Single changes to a minibinder against an ImmA/IrrE family metallo-endopeptidase

Target, the metallo-endopeptidase from Bifidobacteriaceae: MSNERRCSMSDVQQAIEAAVQLRLKTIGEDGPTTPPIDVMDIANRLGIKVEVTPKLKNNIDGFILKKKDEDIPTIYVNKNSSSVRQRFTIAHELGHYWKNHVIDKNSEYGYVDFRNEQSSKGTNYDERWANSFAAELLMPAKFLYIVWASNWSIDKIKKSLEVSDAALGNRLTNLGLLKI

Starting minibinder, 63 residues: MKKPPIEVVVYAPVKLDPNKTLEEHKQEVKEDVMELLGITDPDEILAHIHLDLYGDEDGFGDN

Modelled complex:
């Protein structure tokens, strides 16, 4: 095992449960949420500003930015990215917010040790956690089980959820619906 | 007048460029952060940047 913390299957389940709780808290109480999931509305209900901006370099999809003396961050999203990529970026950044602010209750929002640059490399744990969170938030397992049992095509599911081929493929594989 | 720098924490997904170092990726994010905040003097900001480096098969696809 490497020195970096790895995101275990229990951590993936935590991320999934967190995404379910966020949806319940903001846009629904129970049952399947009607796609596409309105991640802008979710962010707004948390008081998080989302700014779609042309001012980012083309290789930067966006970021969540929190000032140390403020409690509420801003999510910036690259206007030049496709809407599908923009939606995944927003969901991904909401994962970082939820983990740091709600689960870990870190008032400094993931304060970084300034003496160790490698600790700021973006560990595989943070990436996998936020991606697992985004996957459940945008592609609810309950919806997928229902439509899969109803023989919806993958293309119909993808268009309904407004997600990428890669995101849906990974999700279906991870849920055991799509076989290698 | 001497003001303390604005301190920010940033999480940024960035597609890995094999021709760039980690520090080059961080610097690009920092430049965009400074542009968005209207900061031109790098001494006015202290940015703690966490990079989520991803590849082509991750969920950040366009279609």
């Amino acid at each position: 095992m490497s020195n970096e913390r790895r995101c275990s299957m229990s951590d993936v389940q935590q991320a999934i449960e967190a995404a379910v709780q966020l949806r319940l808290k903001t846009i629904g109480e129970d049952g399947p949420t009607t796609p596409p999931i309105d991640v802008m509305d979710i962010a707004n209900r948390l008081g998080i500003k989302v700014e779609v901006t042309p001012k980012l370099k083309n290789n930067i999809d966006g970021f969540i930015l929190k000032k140390k003396d403020e409690d509420i961050p801003t999510i910036y999203v690259n206007k030049n990215s496709s809407s599908v990529r923009q939606r995944f970026t927003i969901a991904h950044e909401l994962g970082h917010y939820w983990k740091n602010h709600v689960i870990d209750k870190n008032s400094e929002y993931g304060y970084v040790d300034f003496r160790n640059e490698q600790s700021s490399k973006g560990t595989n744990y943070d990436e996998r956690w936020a991606n697992s969170f985004a996957a459940e938030l945008l592609m609810p397992a309950k919806f997928l089980y229902i439509v899969w049992a109803s023989n919806w095509s993958i293309d119909k599911i993808k268009k309904s959820l407004e997600v990428s081929d890669a995101a849906l493929g990974n999700r279906l594989t991870n849920l055991g619906l799509l076989k290698i | 007048m001497k003001k303390p720098p604005i301190e920010v924490v940033v999480y940024a997904p960035v597609k890995l460029d094999p021709n760039k170092t980690l520090e080059e990726h961080k610097q690009e994010v920092k430049e965009d952060v400074m542009e968005l905040l209207g900061i031109t003097d790098p001494d006015e900001i202290l940015a703690h940047i966490h990079l989520d480096l991803y590849g082509d098969e991750d969920g950040f696809g366009d279609n």

The site centered on a target strand running from Asp61 to Lys67. The binder's first strand paired with it, and its helix lay over target Leu56, Ile60, Phe63 and Leu65. Its second strand and tail reached a helical region containing target Arg85, Phe88, His92 and His96. All structures and effects on binding described here were computed, not measured. Each candidate was compared with the template, the best design up to that point.

D52L was predicted to be strongly deleterious. Binder Asp52, on the second strand, had hydrogen-bonded to target His92 and His96 and rested against target Glu127. With leucine there, the binder could not be placed reliably on the target. A leucine side chain cannot form those hydrogen bonds, which suggested that the histidines needed a polar partner.

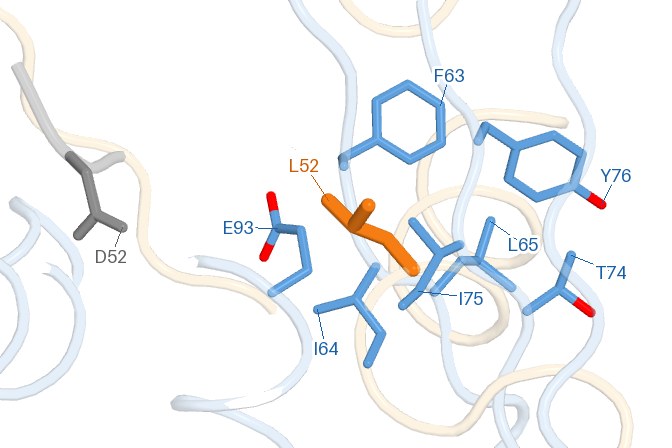
D52L laid onto the template's pose, with the old side chain gray, the new one orange, and target residues including Phe63, Ile64 and Glu93 blue. Only one of the repeated predictions is pictured each time, with dashes for its possible hydrogen bonds; only those that persist from model to model count as bonds in the text.

With V14P, computed binding went down sharply. Valine and proline alike only grazed target Asn59 from the binder's first strand. Elsewhere, binder Ile6 gained contact with target Lys67, while binder Tyr54 lost its hydrogen bond to target Asp61. Proline lacks a backbone NH and restricts the chain, so it may have distorted the strand.

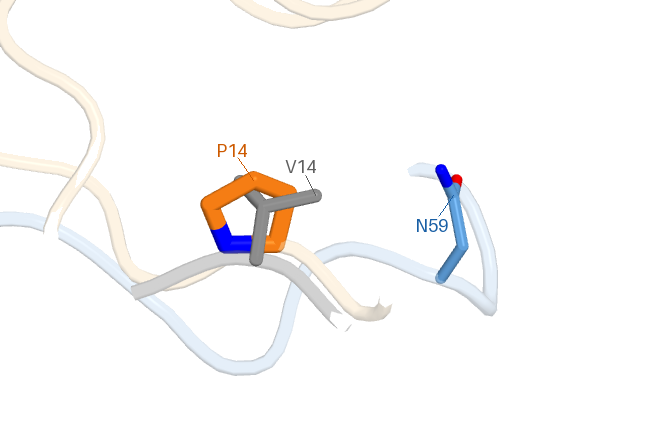
V14P beside target Asn59.

V29A came out far behind in the prediction. Val29, on the binder's helix, had lightly brushed target Ile60 and Phe63, and alanine brushed only Ile60. Neighboring binder Glu28 shifted toward target Asn58 and lost its hydrogen bonds to target Lys57 and Asn59. The valine's bulk probably helped seat the helix against this loop.

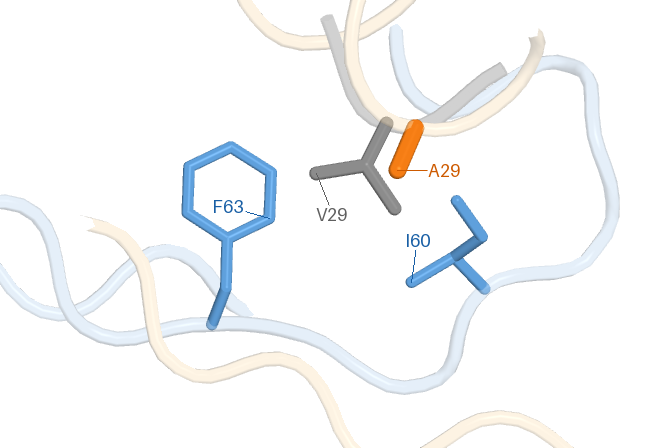
V29A with target Ile60 and Phe63.

Predicted binding was also greatly reduced by L51H. Neither residue at this second-strand position made lasting contact with the target. Binder Val9 gained packing against target Tyr111, and binder Glu28 lost a backbone hydrogen bond to target Lys57. These shifts did not readily explain so large a drop, though a polar ring may have disturbed the binder's own fold.

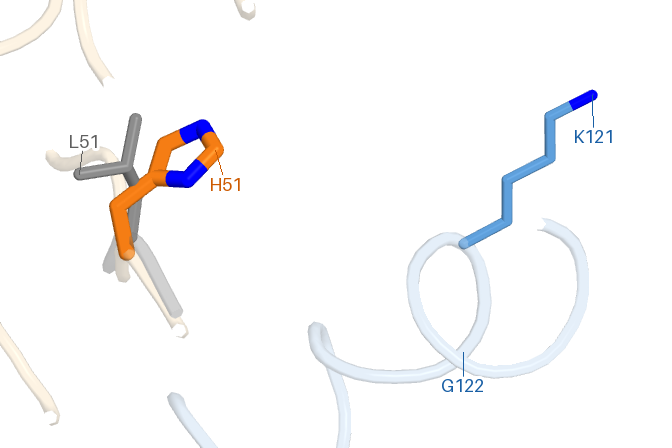
L51H with target Lys121 and Gly122.

L36M was predicted to be beneficial, and this candidate replaced the starting design as the template. From the binder's helix, methionine met the same target residues as leucine had: Thr53, Lys55, Leu56, Phe63 and Tyr76. The gains appeared along the binder's first strand, where Pro13 formed a backbone hydrogen bond with target Asp61 and Val14 settled against target Asn59, although Val10 lost contact with target Leu65. The different side-chain shape may have let the binder sit a little differently.

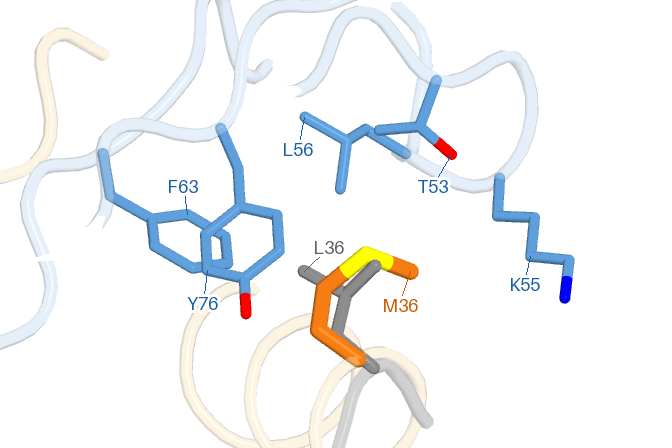
L36M among target Thr53, Lys55, Leu56, Phe63 and Tyr76.

K15L left predicted binding essentially unchanged and was not kept. Both residues lay against target Asn59 and hydrogen-bonded to it backbone to backbone, an interaction that needs no positive charge. In the binder's tail, Phe60 gained contact with target Asp61, while Asp62 lost a backbone hydrogen bond to target Ser82 and its salt bridge to target Arg85, with no evident net cost.

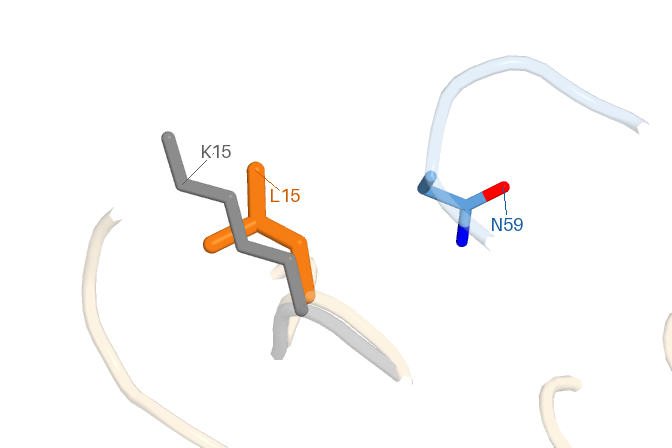
K15L next to target Asn59.

The prediction for V10I was neutral, so the template kept valine. Binder Val10 sat against target Phe63, and the larger isoleucine also reached target Leu65. At the same time, binder Val33 lost its contact with that leucine. One hydrophobic contact appeared to have been traded for another.

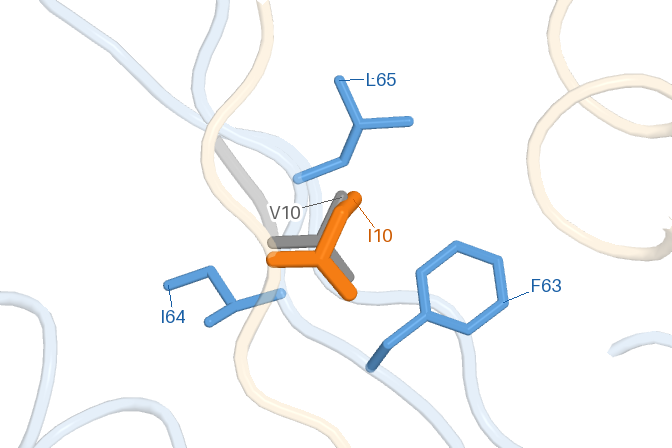
V10I with target Phe63, Ile64 and Leu65.

M36I came out about level with the template, and methionine stayed. Isoleucine retained target Thr53, Lys55, Leu56 and Tyr76 but not Phe63. The contacts that binder Pro13 and Val14 had gained with L36M disappeared, while binder Val10 regained target Leu65 and the tail added contacts with target Ser82 and Ser164. These shifts may have offset one another, but the contacts did not clearly explain why isoleucine matched methionine when leucine had not.

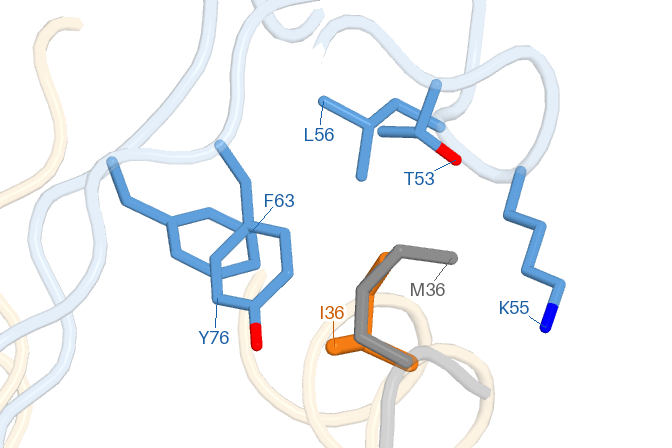
M36I among target Thr53, Lys55, Leu56, Phe63 and Tyr76.

E7M sent computed binding steeply down. Binder Glu7, early in the first strand, had held target Lys68 through a salt bridge and a backbone hydrogen bond, and had also touched target Tyr111. Methionine lost all of these and lay against target Arg115 instead. The charge pair probably helped hold this end of the strand in place.

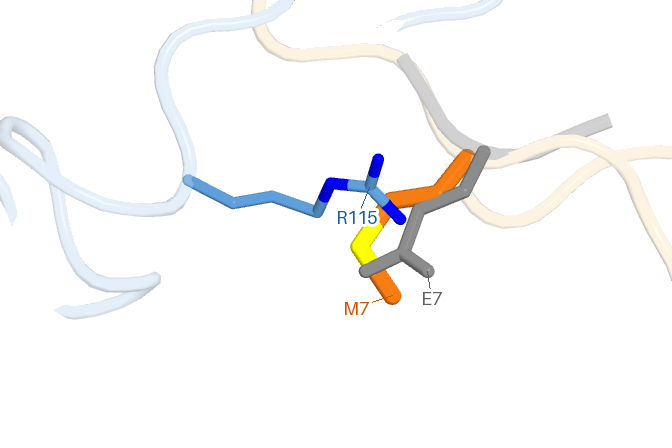
E7M near target Arg115, with the old binder laid onto the new pose.

The V14W candidate fell far behind in the prediction. In the template, binder Val14 fitted against target Asn59 and Ile60, whereas tryptophan gave no dependable arrangement of the complex. The indole was probably too large for the space. Together with V14P, this suggested a need for a compact residue suited to a strand.

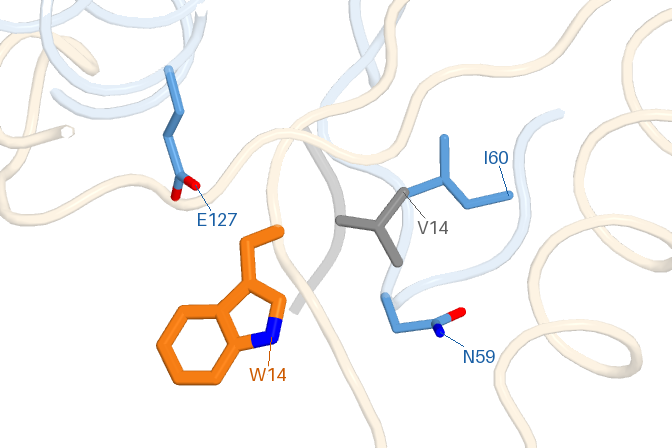
V14W laid onto the template's pose, with target Asn59, Ile60 and Glu127.

I49R was predicted to be highly deleterious. Binder Ile49, on the second strand, had only skimmed target Phe114, yet arginine left the binder's position uncertain. Losing so light a contact was unlikely to be the whole cause. The long, charged side chain may have disrupted hydrophobic packing within the binder.

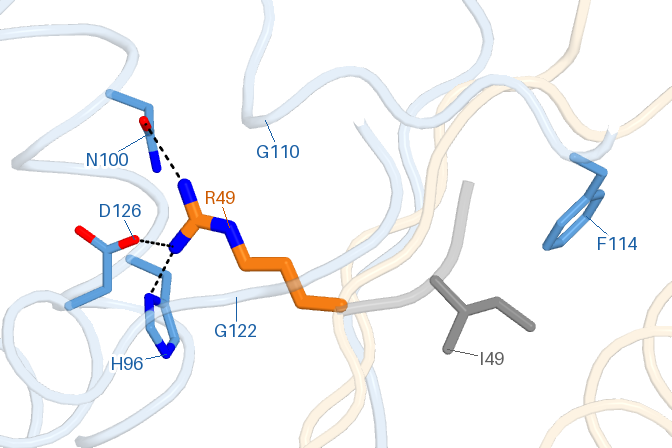
I49R with target residues including His96, Phe114 and Asp126.

With N63T, predicted binding was about the same, and the change was dropped. The binder's terminal Asn63 had hydrogen-bonded to both the backbone and the side chain of target Asp165. Threonine made only glancing contact with target Arg85, and binder Asp62 lost its bonds to target Ser82 and Arg85. The polar contacts at the tip of the tail therefore seemed to contribute little.

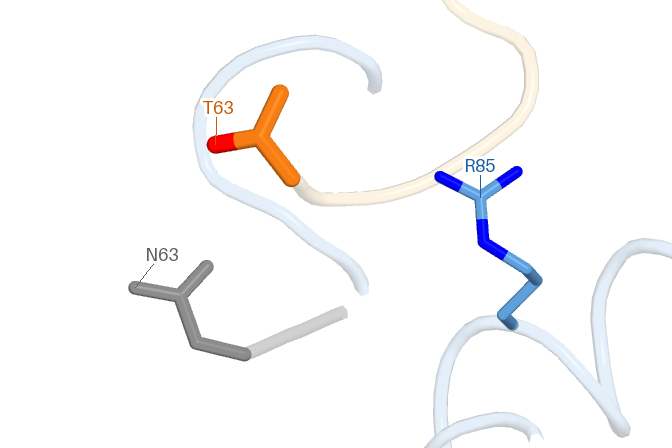
N63T near target Arg85, with the old binder laid onto the new pose.

Y54D greatly reduced predicted binding. Binder Tyr54, on the second strand, had hydrogen-bonded to target Asp61 and packed against both it and target Arg85. Aspartate formed a salt bridge with the arginine but also put a negative charge close to Asp61. That repulsion and the loss of the ring's packing likely outweighed the new charge pair.

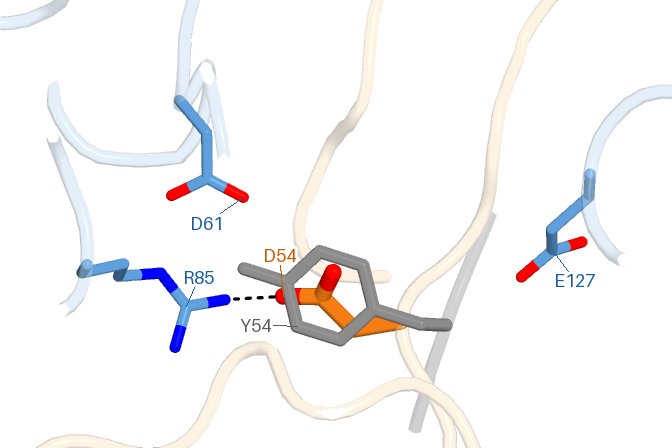
Y54D with target Asp61, Arg85 and Glu127.

E35L was predicted to be neutral and was not carried forward. Glu35, on the binder's helix, had leaned on target Lys55 without forming a salt bridge, and leucine scarcely reached that lysine. Nothing else shifted, which was consistent with a minor contact at the edge of the interface.

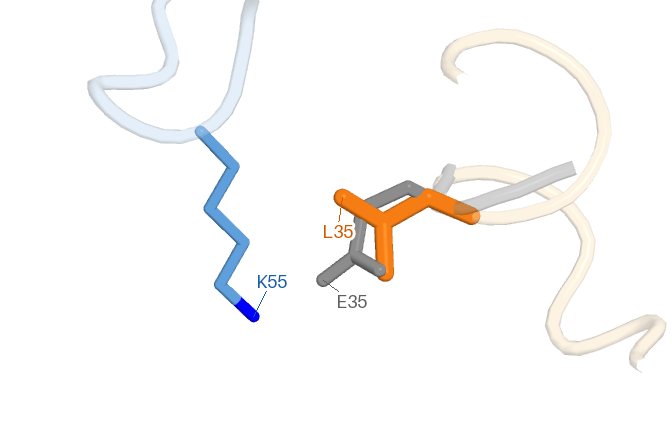
E35L beside target Lys55.

Computed binding also held steady with E31Q, leaving the template as it was. The salt bridge from binder Glu31 to target Lys57 became a hydrogen bond. A neutral polar partner seemed sufficient, perhaps because binder Asp32 still paired with the same lysine.

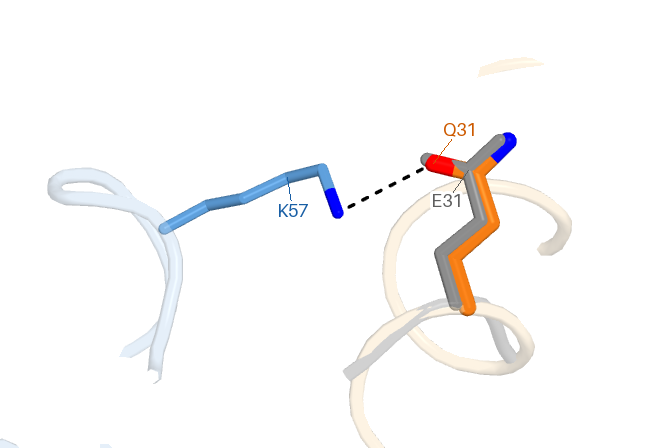
E31Q beside target Lys57.

V29A, this time on the template carrying Met36, again came out far behind in the prediction. Here binder Val29 had packed against target Ile60, which alanine hardly reached. The binder's first strand also lost contacts, from Glu7 to target Tyr111, Pro13 to target His92 and Val14 to target Asn59. A large drop in both backgrounds supported the idea that this valine braced the surrounding interface.

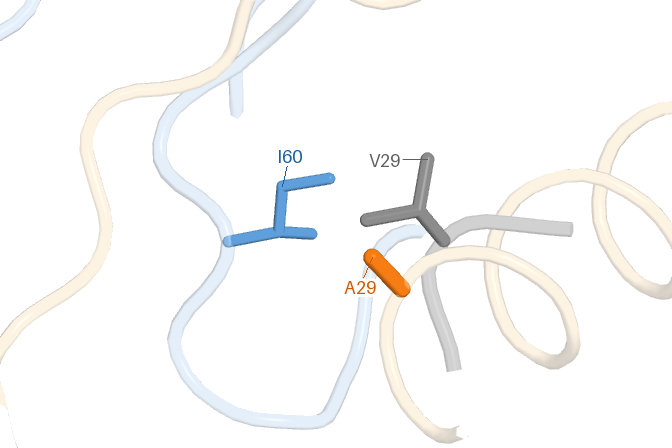
V29A on the Met36 template, with target Ile60.

For V10E, computed binding went far down. Binder Val10 had rested on target Phe63, and with glutamate no convincing bound pose emerged. Since isoleucine had been tolerated here, the likely problem was the cost of burying a charge against a hydrophobic surface.

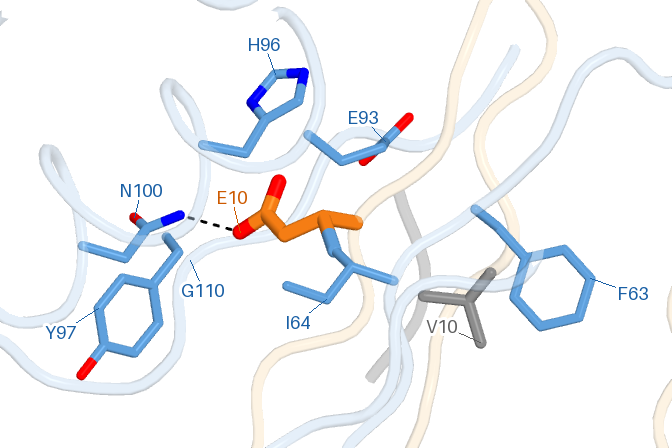
V10E with target residues including Phe63, Ile64, Glu93 and His96.

P13L improved predicted binding and was taken into the template. Binder Pro13 had contacted target Asp61 and His92 and made a backbone hydrogen bond with Asp61. Leucine kept these, added a backbone hydrogen bond with target Gly62, and reached target Phe88 and Thr89, while binder His50 lost contact with target Phe114. Leucine probably helped both by supplying the backbone NH that proline lacks, extending the strand pairing, and by filling space against the target's helix.

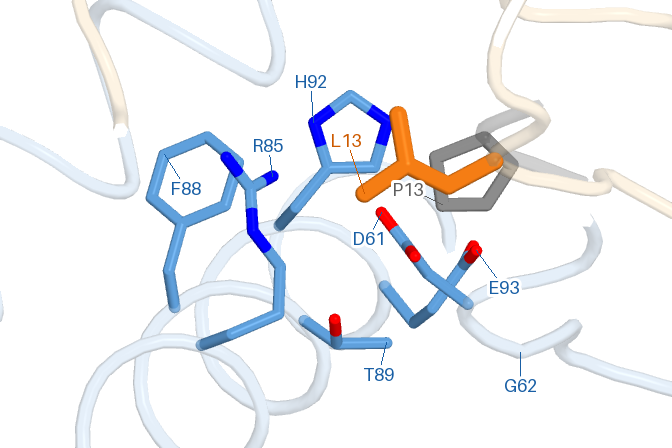
P13L with target residues including Asp61, Gly62, Phe88, Thr89 and His92.

The best design overall was L36M+P13L, which had a confidently modelled interface and came out far ahead of the starting design in the prediction.

Final sequence: MKKPPIEVVVYALVKLDPNKTLEEHKQEVKEDVMEMLGITDPDEILAHIHLDLYGDEDGFGDN

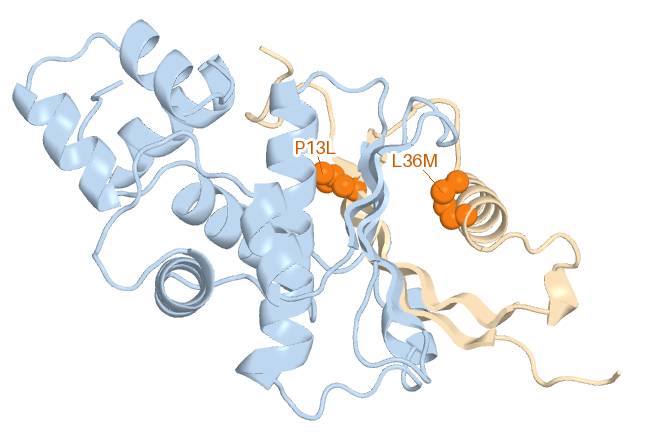
The final complex, with the target pale blue, the binder pale orange, and the changed binder side chains Leu13 and Met36 as orange spheres.

Taken together, the predictions favored a binder strand that paired with the target's backbone from Asn59 to Lys68. Along the binder strand, they favored glutamate at position 7 facing target Lys68, valine or isoleucine at 10 over target Phe63, leucine at 13 reaching target Phe88 and His92, and a compact valine at 14. On the binder's helix, they favored valine at 29 against target Ile60 and methionine at 36, with isoleucine about as good there. On the second strand, they favored Asp52 facing target His92 and His96, and Tyr54 against target Asp61 and Arg85. Binder positions 15, 31, 35 and 63 each tolerated the one change tried.

The predictions argued against proline or a very bulky residue at binder position 14, a charge at 10, a smaller side chain at 29, hydrophobic replacements for Glu7 or Asp52, and an acid at 54 beside target Asp61. They also favored keeping binder Ile49 and Leu51 hydrophobic, even though these residues made little or no contact with the target.